# A minibinder for a carboxypeptidase regulatory-like domain

Our target is a carboxypeptidase regulatory-like domain-containing protein from a Flavobacteriales bacterium.

Target sequence: MRLVNIACLFLPYLAAAQTAEQVQLHGTVTDARSGKVVHTTVEWRDPAGALMALAPVNTDGRYALFVPADARGTLCVLAENGYADLHVPLPDLRLDARTFGIDLVLQPR

Starting binder: SEAAIIMLFQQIKFMKFNLKDAKDSDKDKIDNAENAIKRLKKLVEDQAKDSDDEDLYEKAERQLKRLEKRLKKLKKKHDEQ

All the structures and binding outcomes here are computed predictions, and none has been measured in an experiment.

## The face of helix 2

We begin with two swaps in the binder, D24P and A36Y. With these, it is predicted to bind far less avidly than the template, our best design so far, which for now is the starting one. D24 sits in a loop with no lasting target contact, while A36, on helix 2, rests against target P56. The mutant finds no reliable placement. Tyrosine could crowd the interface, or proline could distort the loop.

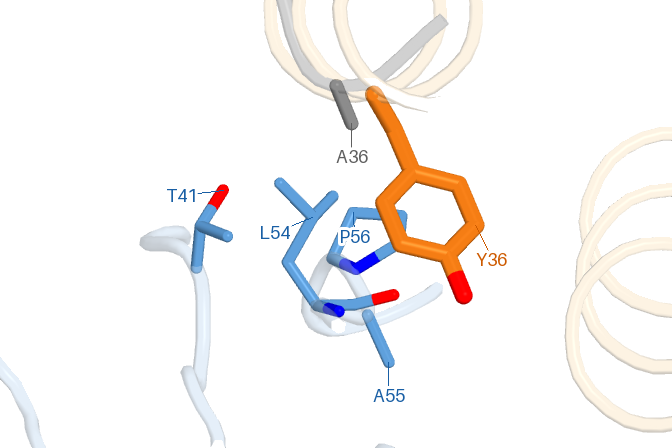
A36Y, laid onto the template's pose near target T41, L54 and P56, with the old side chain gray, the new one orange and target residues blue. The close-ups each come from a single predicted structure, whose polar contacts are dashed; the discussion ignores those that don't recur across predictions.

Further along helix 2, we try L43W. The predicted outcome is a large loss of binding. The leucine lies against target L51 and A53, and with tryptophan no convincing complex forms. Both side chains are hydrophobic, so the trouble is probably size or shape.

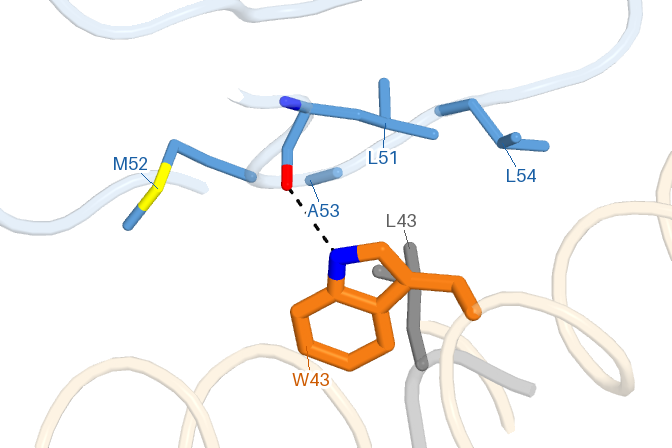
L43W beside target L51, M52, A53 and L54.

For N32Q, with the template as our point of comparison, the computed result is a heavy loss. Binder N32 hydrogen-bonds to target T41 and the backbone of T40. Glutamine offers the same amide one carbon further out, yet the docking becomes uncertain, suggesting that the amide's placement matters.

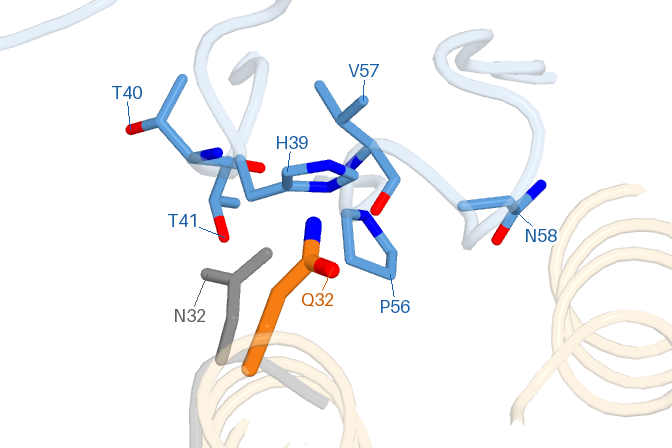
N32Q, laid onto the template's pose near target H39, T40 and T41.

Following N32K, modelled binding is sharply reduced. Lysine can donate hydrogen bonds but cannot accept them, and may be a poor stand-in for the compact amide beside target T40 and T41. There is no dependable pose in which to check.

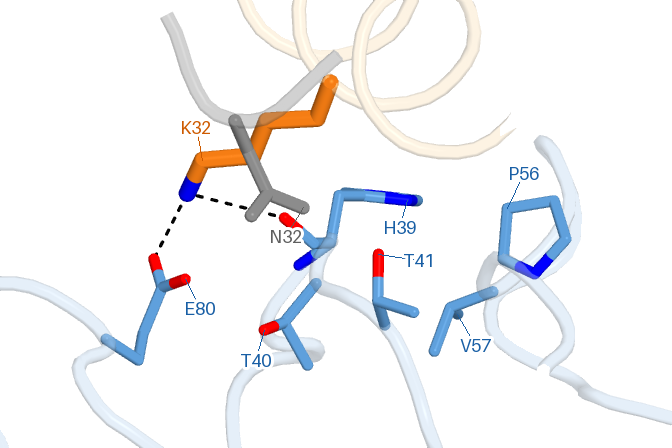
N32K with target H39, T40, T41 and E80.

With L43Y, the binder is expected to hold the target much more weakly. Leucine's fit against target L51 and A53 gives way to an unresolved complex. This patch appears ill suited to a large, flat ring.

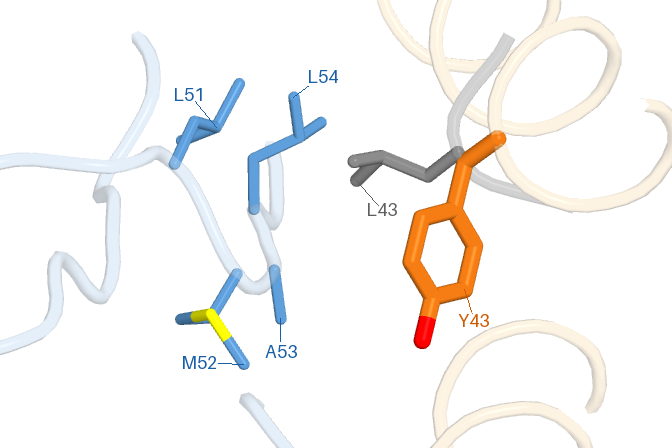
L43Y, laid onto the template's pose beside target L51 through L54.

Now take F14Y, N32R and R39K together. The expected outcome is a steep drop in binding. In the template, F14 on helix 1 touches target A64 and F66, N32 makes its hydrogen bonds, and R39 forms a salt bridge with target E43. The mutant has no trustworthy pose, and we cannot single out a cause. Our template is still the starting design.

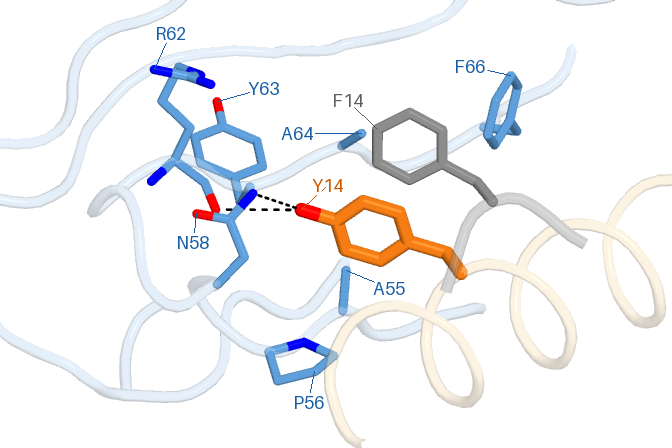
F14Y among target P56, N58, A64 and F66.

## Helix 1 and the strand around target F66

For A4I with F14Y, the predicted result against the template is a gain. Where alanine had no steady contact, I4 reaches target W44 and M52, and binder L8 now meets target A53. Y14 keeps phenylalanine's partners, target A64 and F66. The added hydrophobic contact may be what helps, though neither swap is tested alone. Both enter the template.

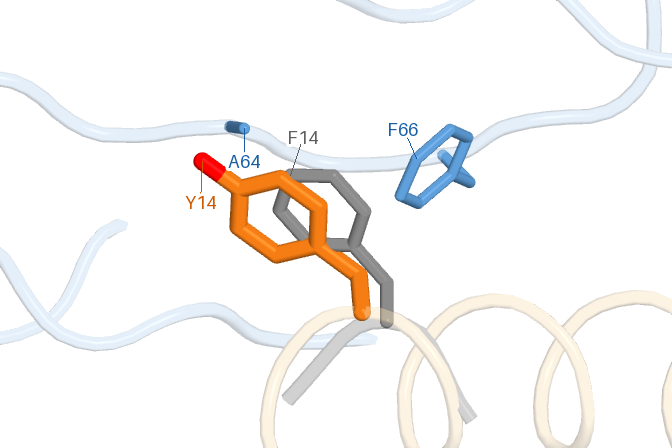
F14Y beside target A64 and F66, with the old binder laid onto the new pose.

Following Q11K, K13I and R39L, computed binding falls steeply. Binder K13 has no regular partner, but Q11 hydrogen-bonds to the backbone of target A64 and F66, and R39 pairs with target E43. Lysine cannot copy the amide's bonding, and leucine cannot form a salt bridge. Either could explain why the mutant fails to dock convincingly.

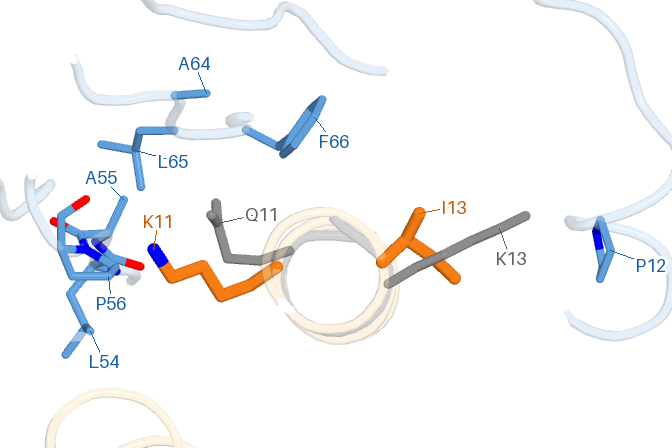
Q11K and K13I, laid onto the template's pose near target A64, L65 and F66.

With M7A, the binder is predicted to bind more avidly. Methionine touches target Q22, W44, A53, F66, V67 and P68. Alanine keeps F66 and V67, and its backbone hydrogen-bonds to target Q22, as does that of binder A3. Binder I6 also meets target Q22, and binder Q47 bonds to the backbone of target M52, while I4 and L8 let go of target W44 and A53. Perhaps the smaller side chain lets the helix settle more comfortably. We carry A7 forward.

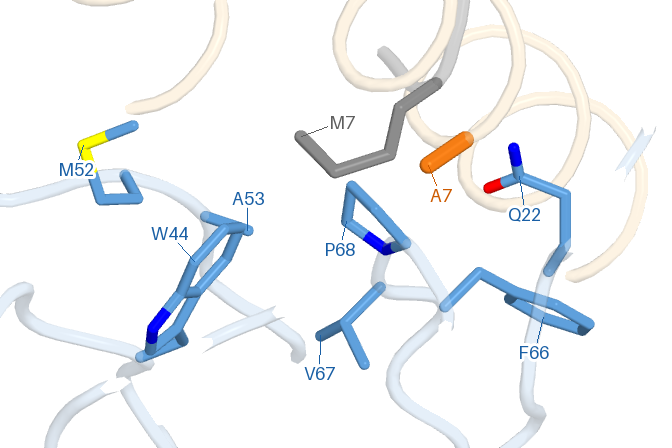
M7A with target Q22, W44, F66, V67 and P68.

## Helix 2, from target L51 to T59

The modelled outcome of R39E is a major loss of binding. Arginine lies on target L54 and pairs with target E43, despite the like charge of target R45 nearby. Glutamate would probably repel E43, and the binder adopts a different pose, with E39 against target P56 and N58. The salt bridge seems to help hold the orientation.

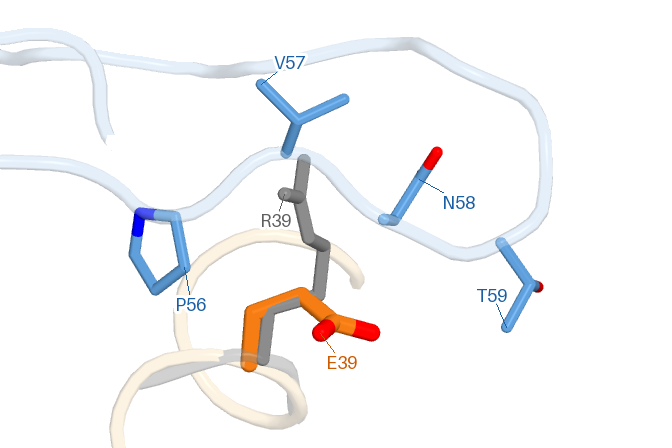
R39E near target P56, V57, N58 and T59, with the old binder laid onto the new pose.

For Q10S, K29D and N32R together, the prediction against the template is a wash. S10 keeps the contact with target F66 and adds a hydrogen bond to target Q22. D29 still touches target T59, but loses lysine's bond to its backbone and the contact with target H39. R32 trades the backbone bond at target T40 for one at H39, so a long residue can be accommodated here in this company. The contacts recently gained by binder A3, I6 and Q47 disappear. Gains and losses may cancel, and the template stays.

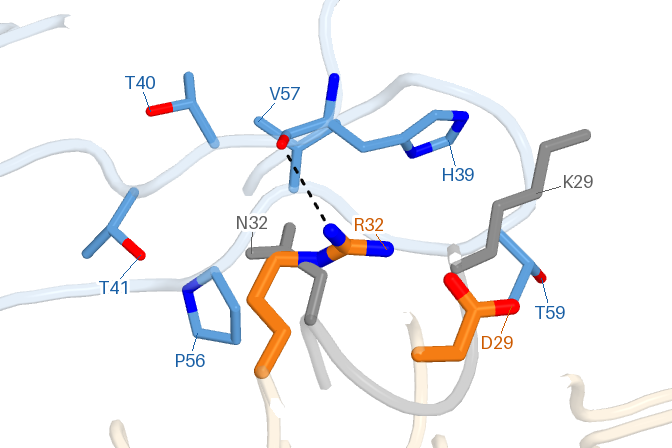
N32R and K29D with target H39, T40, T41 and T59.

Following L43A, predicted binding is greatly reduced. Alanine reaches target L51 but no longer A53. The pose shifts, and binder K29 and N32 loosen their hold on target T59 and T40. Taken with the aromatic swaps, this suggests that the site needs something close to leucine's size.

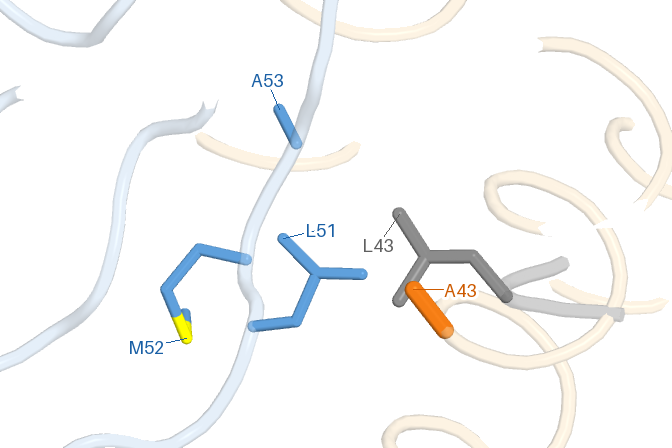
L43A beside target L51, M52 and A53.

With A36V, the binder is expected to bind much as before. Valine adds target T41 and L54 to alanine's contact with P56, and binder N32 regains its bond to target T41. But binder K29 and Q47 lose their bonds to the target's backbone. There seems to be room for a little more bulk without net benefit, so we keep A36.

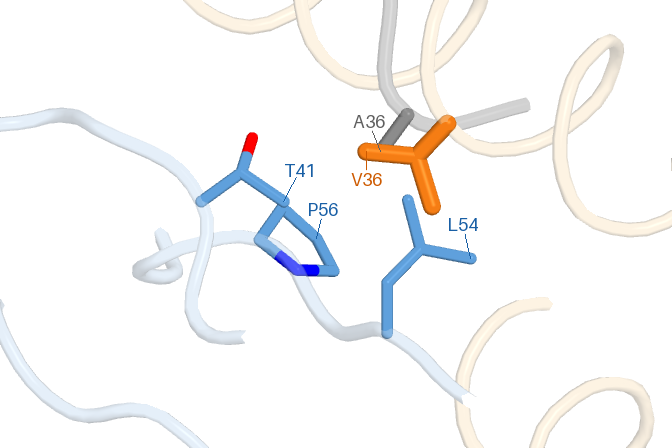
A36V against target T41, L54 and P56.

## Helix 3 and the two contact helices

The computed outcome of L56Q, on the binder's third helix, is a gain in binding. Neither leucine nor glutamine makes steady contact with the target, so the contacts do not explain it. Q56 joins the template.

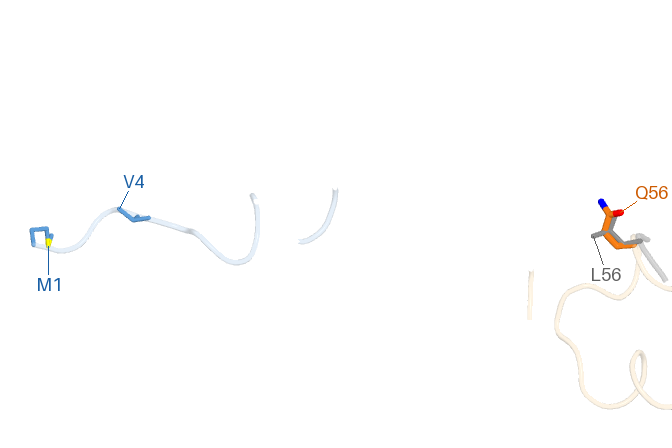
L56Q, with target M1 and V4.

For Q10S, K29V and L71V, the expected result relative to the template is a gain. S10 again hydrogen-bonds to target Q22 while touching F66. V29 keeps lysine's contacts with target H39 and T59, and position 71, on helix 3, stays off the interface. Binder S25 gains a hydrogen bond to target T59, though binder E2 comes near the like charge of target E21. The new bonds may help, but no single swap can take the credit. All three go forward.

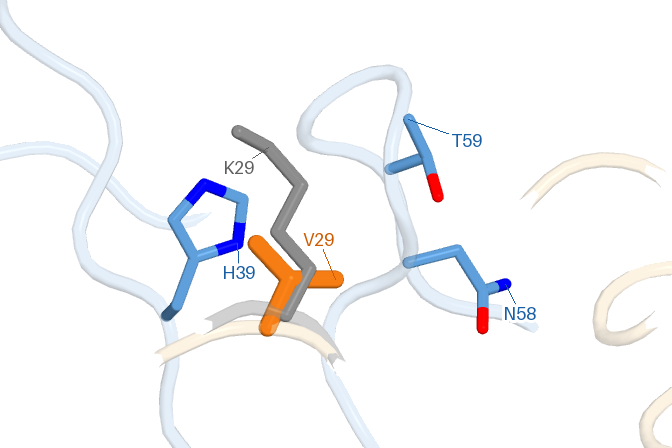
K29V beside target H39, N58 and T59.

Following I6Q, modelled binding is essentially unaltered. On helix 1, isoleucine only grazes target E21 and Q22, and glutamine just brushes Q22. Binder E2 is no longer near target E21, with no evident benefit. Such a marginal position probably has little influence, and we keep I6.

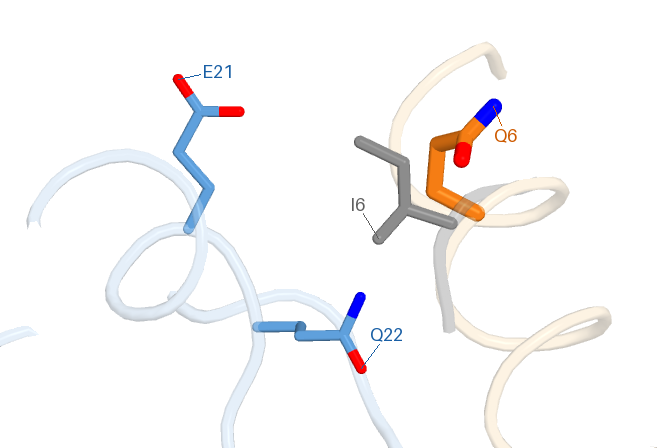
I6Q near target E21 and Q22.

With I4W, A7W and Q11W, the binder is predicted to bind far less avidly. I4 by now makes only glancing contact, but A7 sits against target F66 and V67, and Q11 bonds to that strand's backbone. The mutant has no credible placement. The tryptophans plausibly crowd this face and remove Q11's bonds, though we cannot separate their effects.

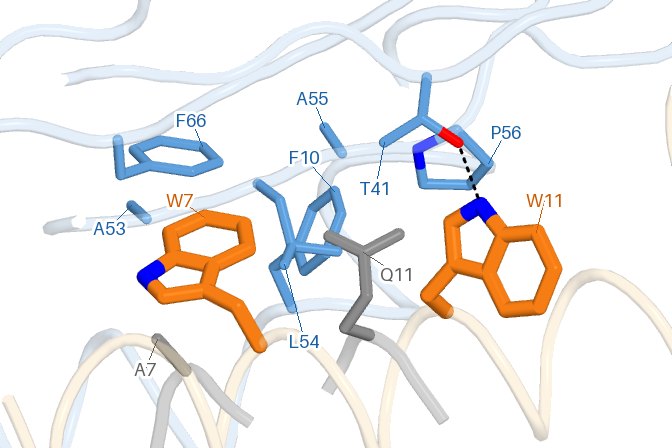
A7W and Q11W, laid onto the template's pose near target A53, L54, P56 and F66.

The predicted outcome of V29D with N32R is a loss of binding. D29 hydrogen-bonds to target T59 but loses valine's contact with target H39. R32 turns to H39 and T59, giving up asparagine's bonds to target T40 and T41. Binder M15 and N18 also lose touch with target P56 and N58. The new bonds apparently do not repay what is lost, and the template stands.

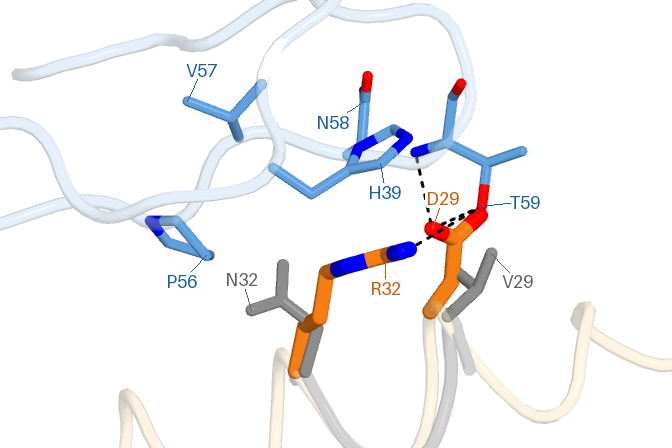
N32R and V29D near target H39, P56, N58 and T59, with the old binder laid onto the new pose.

## What the target asks of a binder

The best design carries A4I, M7A, Q10S, F14Y, K29V, L56Q and L71V. It has a confidently modelled interface and is predicted to bind far better than the starting design.

Its sequence: SEAIIIALFSQIKYMKFNLKDAKDSDKDVIDNAENAIKRLKKLVEDQAKDSDDEDQYEKAERQLKRLEKRVKKLKKKHDEQ

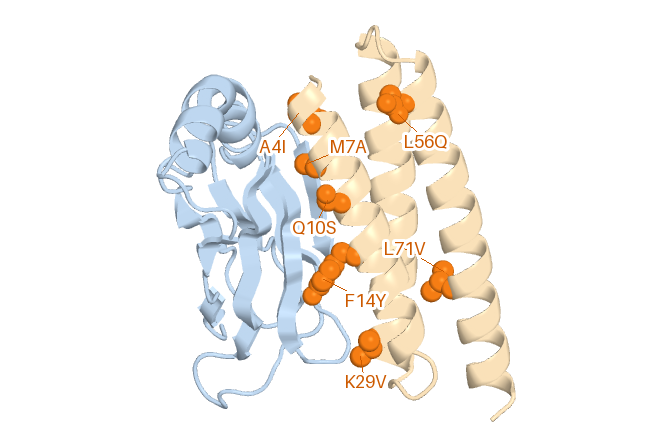
The final complex, with the target pale blue, the binder pale orange and the side chains that differ from the start as orange spheres.

On helix 1, the predictions favor a close fit to the target strand around F66: small alanine at binder position 7, glutamine at 11 to bond with the backbone, and an aromatic ring at 14. Serine at 10 reaches target Q22, though its own contribution is never isolated.

On helix 2, they favor leucine at 43 against target L51 and A53, arginine at 39 to pair with target E43, and alanine or valine at 36 over target P56. Asparagine is the safest choice at 32, beside target T40 and T41, and valine at 29 sits comfortably on target H39 and T59.

They argue against large rings or alanine at 43, a negative charge at 39, glutamine or lysine at 32, and loading helix 1 with tryptophans. Here, a side chain that fits its site appears to matter more than one that touches more of the target.